User: My target is the head-to-tail stopper from Laroyevirus: MIRVDFDVISSMVGPDIPPQRLPHAPRVGDEIELAASGDVFTVKTVTWMLPETIHDEAWVMVRLI

The starting nanobody is: QVQLVESGGGLVQAGASLRLSCAASGSGVDYDLVLFGWYRQAPGKQRELVAAIVSGRTRGNYADSVKGRFTISRDRAKNMVYLQMNSLKPEDTAVYYCNFLDDDYYGAYESWGQGTQVTVSS

Predicted structure:
């Protein structure tokens, strides 16, 4: 499981999406649907965040449009 | 540079329809995965998102206040973005702005149109 954090890109504050643990990172162009609202976003970027030490786990930042 | 020019605003009665147009030009307007949006600002209020569409997709996202009444669409061949506004209400009165956003690994570029006034009388 990989920690994935989300950031919604827009000209205004987007919805807060809590971090998720997923079997793999999403890919650019994937669609992400929010169950509560039914809103659908598109993955714009996927960035692997490498920790300073090997004792910490890498995680992924996904930016949505 | 991306330039956006809105048109189609005007004064209408409640219940009427209007179609707003946004002519987009410049480098990058025809890419996939760029975001076009319509925002509005009424006097004394903050600018708010109305609708947005990702280039290369057909489904838009909408503010709750306009769902079912407004439809955003894109004509890639003409580099046009449209907002079809049906069942207009006085609370839809605002200046409507077209927006372009490309925000990727290397930075963000955003552009705004000049705005077009929509006034809905009761």
């Amino acid at each position: 499981m990989i920690r994935v954090d989300f950031d919604v890109i827009s000209s205004m504050v987007g919805p807060d999406i809590p971090p998720q643990r997923l079997p793999h990172a999403p890919r650019v162009g994937d669609e992400i649907e929010l169950a509560a609202s039914g809103d659908v976003f598109t993955v714009k970027t996927v960035t692997w965040m490498l920790p300073e030490t090997i004792h910490d786990e890498a995680w992924v930042m996904v930016r949505l449009i | 540079q991306v330039q956006l020019v809105e048109s189609g605003g005007g004064l209408v009665q409640a219940g009427a329809s209007l179609r707003l147009s946004c002519a987009a030009s410049g480098s990058g307007v025809d890419y996939d995965l760029v975001l076009f949006g319509w925002y509005r600002q009424a006097p004394g209020k903050q600018r708010e998102l109305v609708a947005a569409i990702v280039s290369g997709r057909t489904r838009g996202n909408y503010a709750d206040s306009v769902k079912g009444r407004f439809t955003i669409s894109r004509d890639r061949a003409k580099n046009m973005v449209y907002l079809q506004m049906n069942s207009l209400k006085p609370e839809d009165t605002a200046v409507y702005y077209c927006n372009f956003l490309d925000d990727d690994y290397y930075g963000a570029y955003e552009s705004w149109g000049q705005g077009t006034q929509v006034t809905v009388s009761s």

Where does it sit?

Advisor: It covers the target's Ile9 to Met12 loop and strands bearing Glu31, Val40, Lys44, Arg63 and Ile65. All structures and outcomes here come from computation, not measurement. Numbering runs sequentially along each chain, without an antibody scheme, and every replacement is in the binder.

User: In CDR1, p.Val34Tyr replaces a valine that grazes target Lys44. Where does this variant land relative to the start?

Advisor: On par in the predictions, so the start remains the incumbent, the design to build on. Tyrosine only brushes target Lys44 and Ile65, so its ring probably adds little.

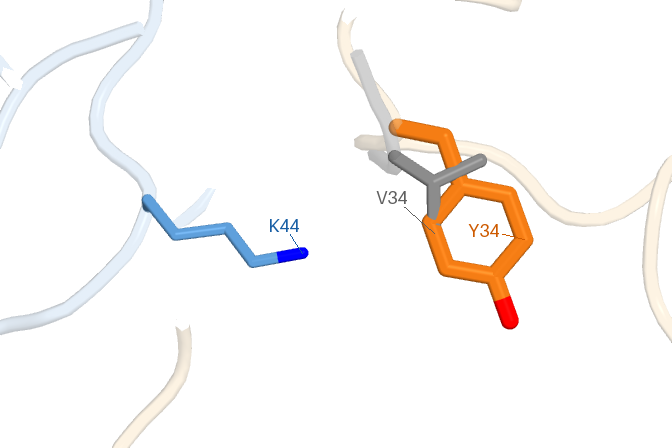
The p.Val34Tyr site with target Lys44, showing the old side chain in gray, the new in orange and the target in blue. The close-ups each come from a single predicted structure, whose polar contacts are dashed; the discussion ignores those that don't recur across predictions.

User: How do p.Tyr31Glu and p.Leu101Phe change binding? Tyr31 has no steady partner, while Leu101 in CDR3 rests against target Ile9 and Ser10.

Advisor: They boost predicted binding, making this the incumbent. Glu31 stays unengaged, while Phe101 keeps leucine's contacts and reaches target Ile65. The larger ring plausibly bridges loop and strand, though neither replacement is tested alone.

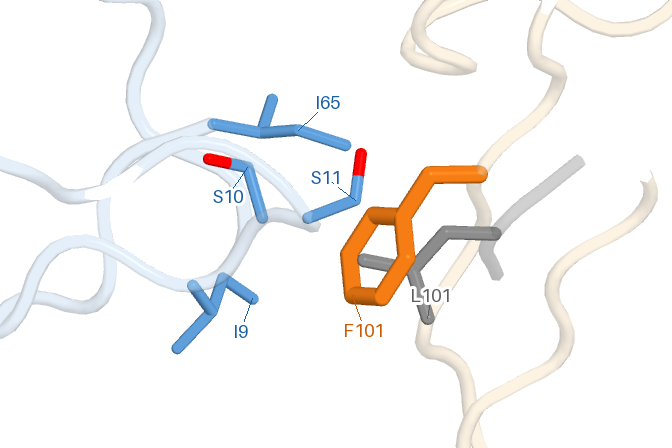
The p.Leu101Phe site with target Ile9, Ser10, Ser11 and Ile65.

User: Should I worry about p.Leu35Ser, p.Val54Ile and p.Arg57Tyr? Leu35 touches target Ser10 and Ile65, Val54 touches target Thr42 and Ile65, and Arg57 bonds with target Gly29, Glu31 and Thr42.

Advisor: Yes, binding is predicted to worsen sharply. No reliable pose emerges, so blaming the lost hydrophobic bulk or positive charge is guesswork.

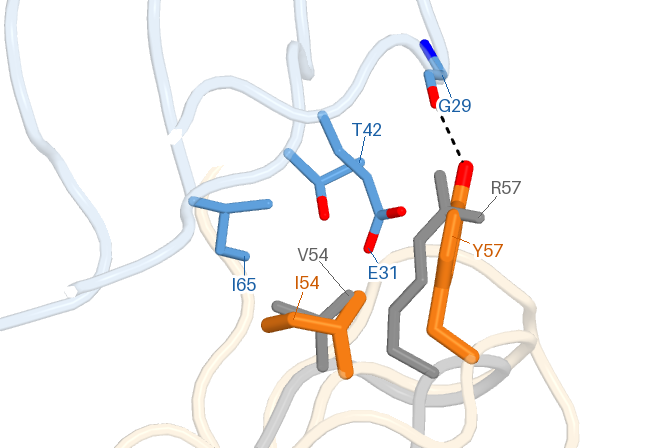
The p.Arg57Tyr and p.Val54Ile sites with target Gly29, Glu31, Thr42 and Ile65.

User: Where does p.Leu33Phe with p.Leu35Gly land? Leu33 touches target Thr42 and bonds through its backbone to target Lys44; Leu35 meets target Ser10 and Ile65.

Advisor: Below the incumbent, as modelled. Phe33 keeps its contacts and adds target Gly29, but Gly35 merely skims target Ile65. Losing leucine's side chain there may leave a gap.

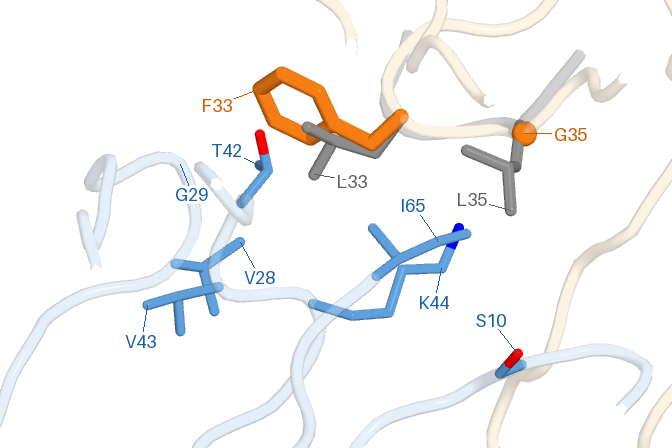
The p.Leu33Phe and p.Leu35Gly sites with target Ser10, Gly29, Thr42, Lys44 and Ile65.

User: What do p.Asn61Lys and p.Phe101Tyr do to binding? Asn61 touches target Asp39 and hydrogen-bonds to the target's Val40 backbone; Phe101 spans target Ile9, Ser10 and Ile65.

Advisor: They erode predicted binding. Lys61 bonds to the backbone of target Ile65 instead, and Tyr101 loses touch with that residue. The longer lysine or the added hydroxyl could disturb the fit.

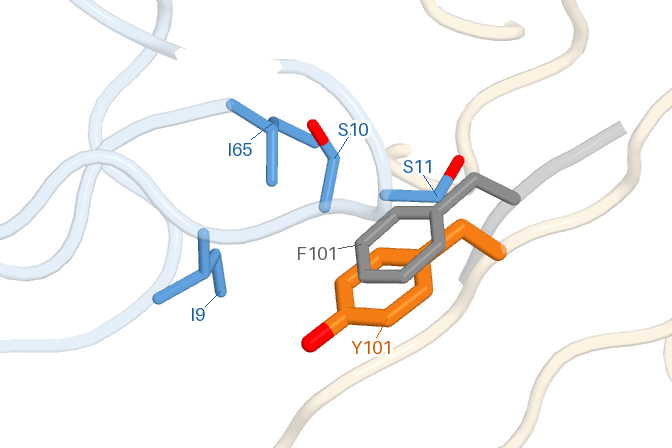
The p.Phe101Tyr site with target Ile9, Ser10, Ser11 and Ile65.

User: Could p.Arg57Lys, p.Thr58Glu and p.Glu110Ile wreck binding? Arg57 bonds with target Gly29, Glu31 and Thr42, Thr58 has no lasting contact, and Glu110 hydrogen-bonds to target Ser11.

Advisor: No, they are expected to enhance it, and this becomes the incumbent. Lys57 keeps the target Gly29 bond and still touches target Glu31, whose salt bridge passes to binder Arg59. Glu58 stays free, and Ile110 leans on target Ser11. The rearranged charge pairing may help, but the contributions cannot be separated.

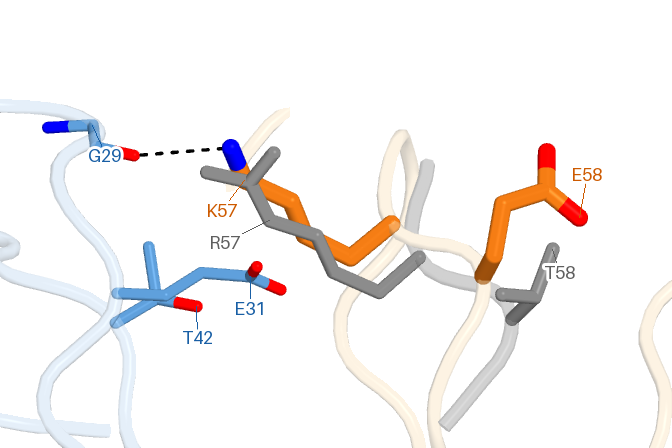
The p.Arg57Lys and p.Thr58Glu sites with target Gly29, Glu31 and Thr42.

User: In CDR2, p.Arg59Tyr replaces an arginine that salt-bridges target Glu31 and Glu33 and lies against target Val40. Where does it rank?

Advisor: Far below the incumbent in the predictions. Tyrosine touches target Glu31 and Val40 and hydrogen-bonds to target Thr42, but cannot form salt bridges. This lone replacement suggests that the acidic patch wants a positive charge here.

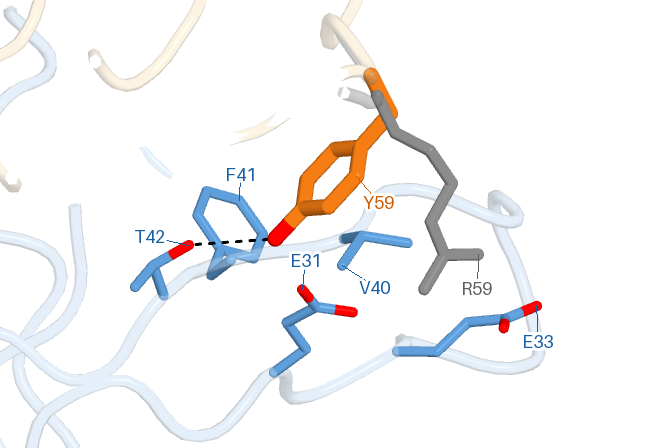
The p.Arg59Tyr site with target Glu31, Glu33, Val40 and Thr42.

User: Explain the effect of p.Phe101Leu with p.Asp103Glu. Phe101 covers target Ile9, Ser10 and Ile65; Asp103 touches target Ile9 and pairs with target Arg63.

Advisor: Predicted binding erodes badly, with no dependable pose. Glutamate keeps the charge, so its extra length or the missing ring may be responsible.

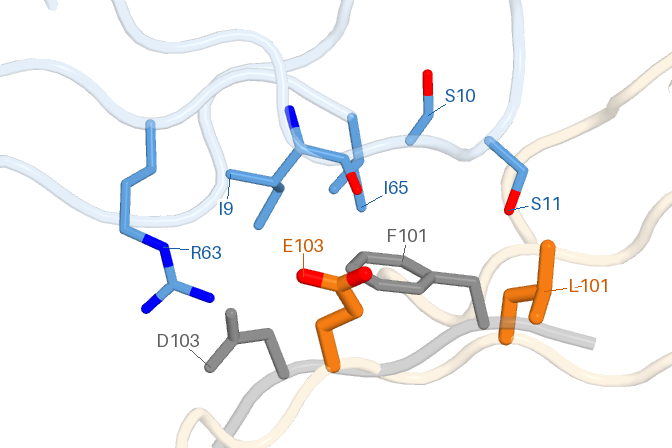
The p.Phe101Leu and p.Asp103Glu sites with target Ile9, Ser10, Arg63 and Ile65.

User: Are p.Leu35Glu and p.Lys57Leu a concern? Leu35 rests on target Ser10, while Lys57 meets the target's Gly29 backbone and Glu31.

Advisor: Yes, computed binding is much worse, and the binder's placement is uncertain. Adding an acid at a packing position and removing a positive charge near target Glu31 could each hurt.

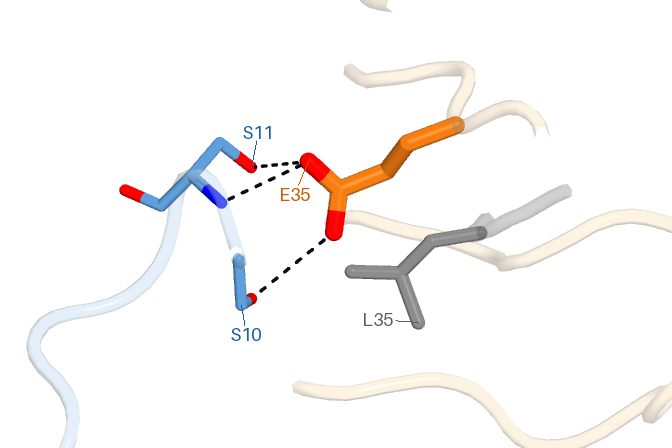
The p.Leu35Glu site with target Ser10 and Ser11.

User: Where does p.Leu35Phe with p.Asn99Phe land? Leu35 touches target Ser10, and Asn99 hydrogen-bonds to target Ser11.

Advisor: Far below the incumbent, by prediction. There is no trustworthy pose to inspect, but the rings may crowd the target loop, and phenylalanine cannot supply asparagine's hydrogen bond.

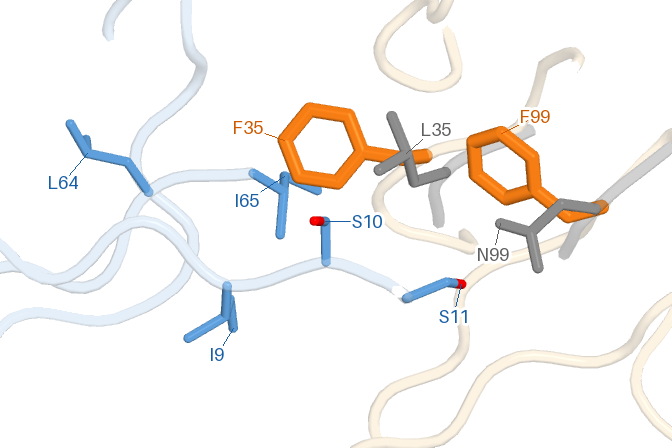
The p.Leu35Phe and p.Asn99Phe variant laid onto the earlier design's pose, with target Ile9, Ser10, Ser11 and Ile65.

User: How do p.Arg59Asn, p.Asn99Tyr and p.Phe101His affect binding? The old residues respectively meet the target's acidic patch, its Ser11, and its surface around Ile9 and Ile65.

Advisor: They greatly weaken predicted binding, leaving no credible pose. Charge, size and hydrophobicity all change together, so the cause is unresolved.

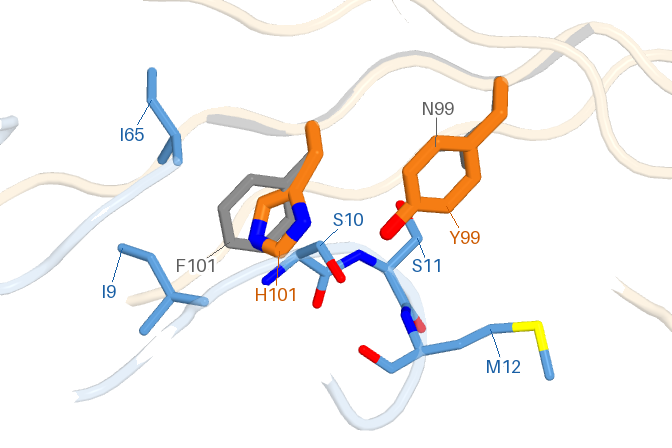
The p.Phe101His and p.Asn99Tyr sites, overlaid on the earlier design's pose, with target Ile9 to Met12 and Ile65.

User: Should p.Arg59Val with p.Asp102Glu worry me? Arg59 pairs with target Glu31 and Glu33, and Asp102 with target Lys44.

Advisor: Yes, binding is predicted to fall steeply, and no clear pose forms. That fits a need for charge at binder position 59, although the longer acid at 102 may contribute.

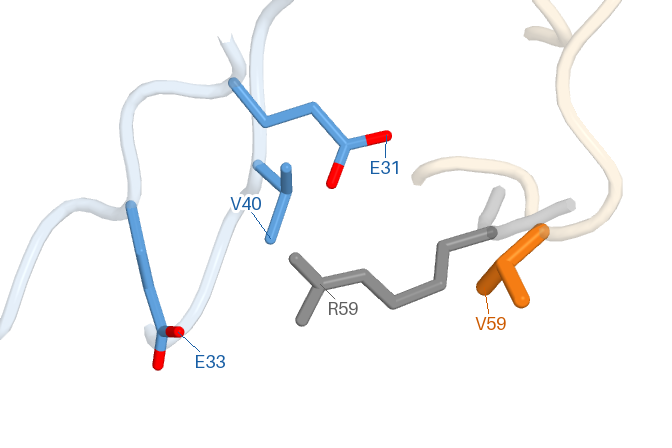
The p.Arg59Val site with target Glu31, Glu33 and Val40.

User: How does p.Lys57Arg with p.Asn61Val compare with the incumbent? Lys57 contacts target Gly29 and Glu31; Asn61 lies against target Asp39 and Val40, bonding to the latter's backbone.

Advisor: It is modelled far below, without a settled pose. Earlier incumbents accommodate Arg57, so suspicion leans toward valine, whose side chain cannot hydrogen-bond.

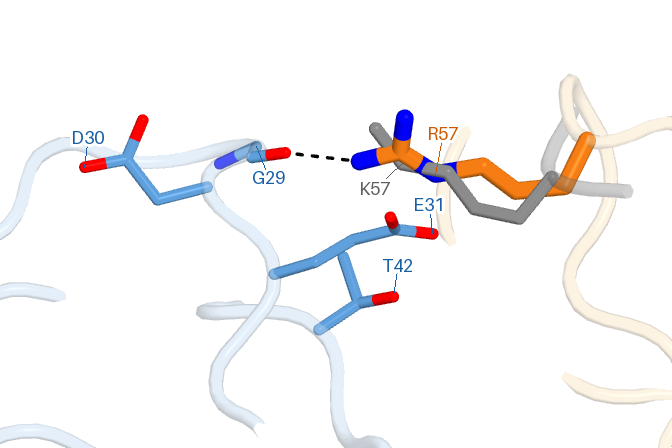
The p.Lys57Arg site with target Gly29, Asp30, Glu31 and Thr42.

User: What do p.Gly56Ser, p.Lys57Arg and p.Phe101Leu do together? Gly56 has no steady partner, Lys57 meets target Gly29 and Glu31, and Phe101 covers target Ile9, Ser10 and Ile65.

Advisor: They severely erode computed binding. Arg57 bonds to target Thr42 and salt-bridges target Glu31, while binder Arg59 loses its salt bridges. Leu101 retains only target Ile9. Competition between the arginines and thinner packing are both plausible causes.

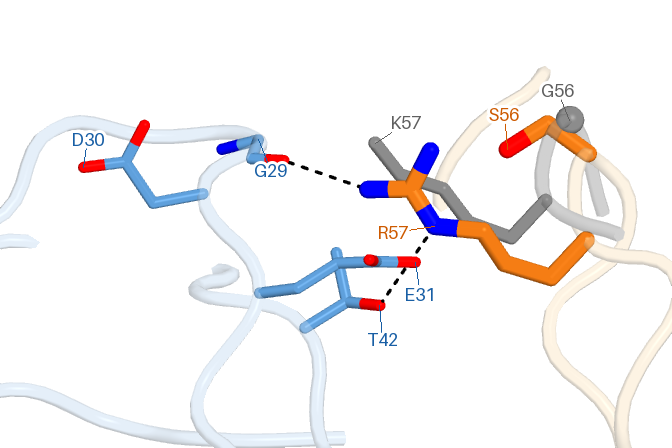
The p.Lys57Arg and p.Gly56Ser sites with target Gly29, Asp30, Glu31 and Thr42.

User: Might p.Gly56Ser alone, at that unengaged CDR2 position, damage binding?

Advisor: No, it is predicted to enhance it, giving a new incumbent. Serine also finds no steady partner, so contacts do not explain the gain. The previous variant's drop therefore probably involves its other replacements.

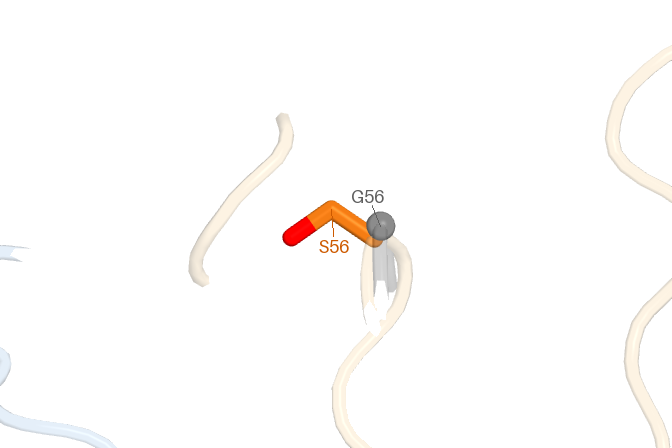
The p.Gly56Ser site, with no target residue near enough to draw.

User: Where does p.Val34Gly land? Val34 now just grazes target Ile65.

Advisor: Below the incumbent, as computed. Gly34 skims target Lys44 and Ile65, while contacts elsewhere shift, with losses at target Met12, Ser37 and Val40. Since tyrosine is tolerated here in the starting design, glycine may make CDR1 too flexible.

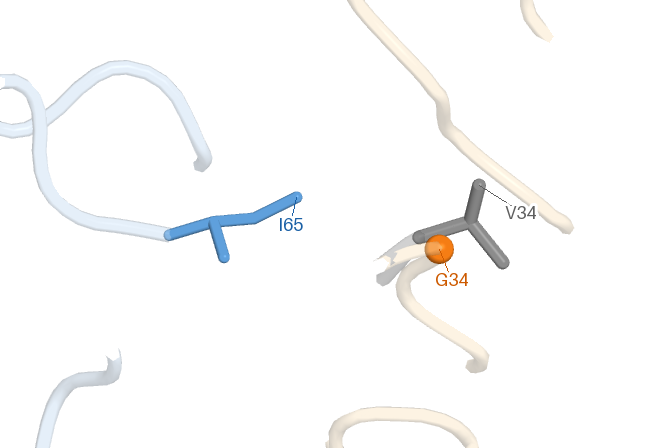
The p.Val34Gly site with target Ile65.

User: Explain how p.Phe101Leu and p.Ile110Glu change binding. Phe101 spans target Ile9, Ser10 and Ile65, and Ile110 rests on target Ser11.

Advisor: These reversions reduce predicted binding. Glu110 regains its hydrogen bond to target Ser11, but Leu101 holds only target Ser10. Added polar bonding apparently fails to offset the lost hydrophobic packing.

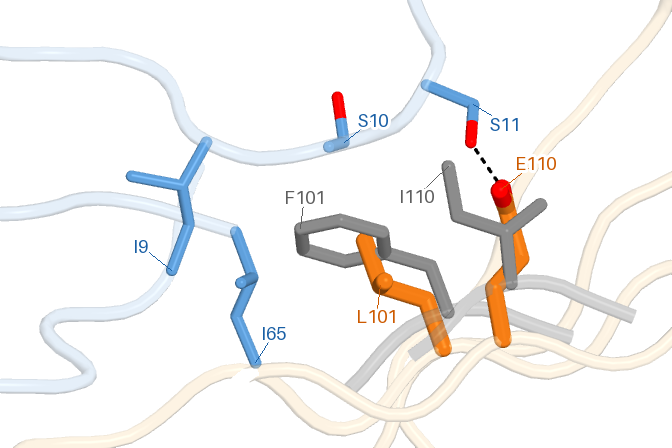
The p.Phe101Leu and p.Ile110Glu sites with target Ile9, Ser10, Ser11 and Ile65.

User: Is p.Leu35Phe with p.Asn99Asp risky? Leu35 now lightly brushes target Ser10 and Ile65, and Asn99 bonds to target Ser11.

Advisor: Yes, binding is expected to worsen greatly, and no convincing pose appears. Bulk at binder position 35 or charge at 99 could be the cause.

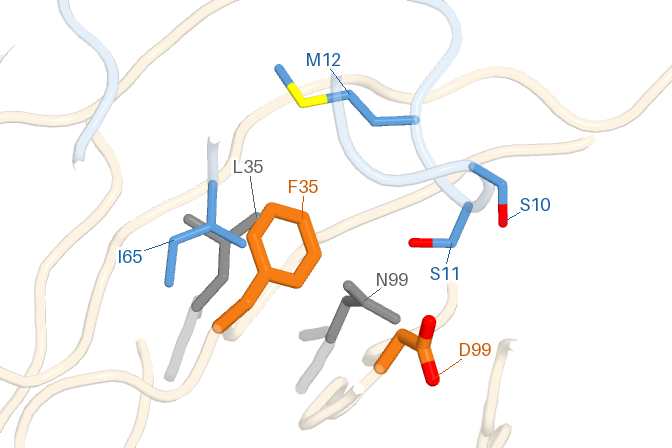
The p.Leu35Phe and p.Asn99Asp sites with target Ser10, Ser11, Met12 and Ile65.

User: Where does p.Asn61His with p.Asn99Gly rank? These asparagines hydrogen-bond to the target's Val40 backbone and Ser11, respectively.

Advisor: Far below the incumbent in the predictions. His61 keeps the backbone bond but shifts its packing to target Phe41. Gly99 loses contact, and binder Ile110 also leaves target Ser11, suggesting a loosened hold on the loop, though histidine may share the blame.

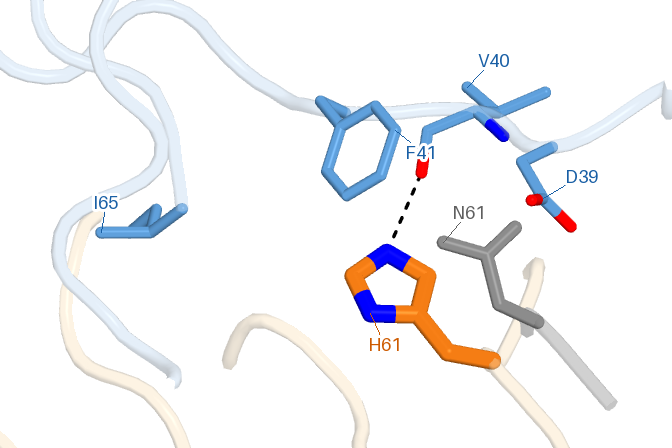
The p.Asn61His site with target Asp39, Val40, Phe41 and Ile65.

User: Which design comes out best overall?

Advisor: The one carrying p.Tyr31Glu, p.Gly56Ser, p.Arg57Lys, p.Thr58Glu, p.Leu101Phe and p.Glu110Ile. It is predicted to be far better than the start, with moderate confidence in its interface.

Its sequence is: QVQLVESGGGLVQAGASLRLSCAASGSGVDEDLVLFGWYRQAPGKQRELVAAIVSSKERGNYADSVKGRFTISRDRAKNMVYLQMNSLKPEDTAVYYCNFFDDDYYGAYISWGQGTQVTVSS

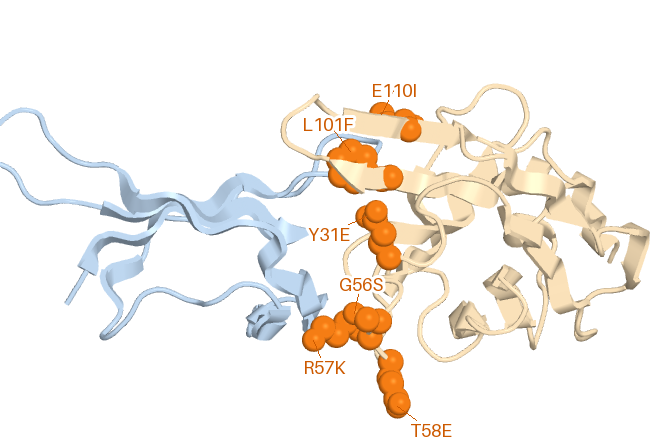
The whole final complex, with the target pale blue, the binder pale orange and side chains that differ from the start as orange spheres.

User: What does this target want from a binder?

Advisor: The predictions favor a positive Arg59 facing target Glu31 and Glu33, accompanied by lysine at binder position 57. They favor hydrophobic Phe101 across target Ile9, Ser10 and Ile65, with medium-sized aliphatic Leu35 and Ile110 beside the target loop. Compact, neutral Asn61 and Asn99 supply hydrogen bonds to the target's Val40 backbone and Ser11, while binder Asp102 and Asp103 pair with target Lys44 and Arg63. Binder Ser56 helps without a steady contact.

They argue against removing the binder's charge at 59, putting glycine at 34, or departing from the residues at 35, 61, 99 and 101. That last advice is less certain, because those positions only ever change alongside others.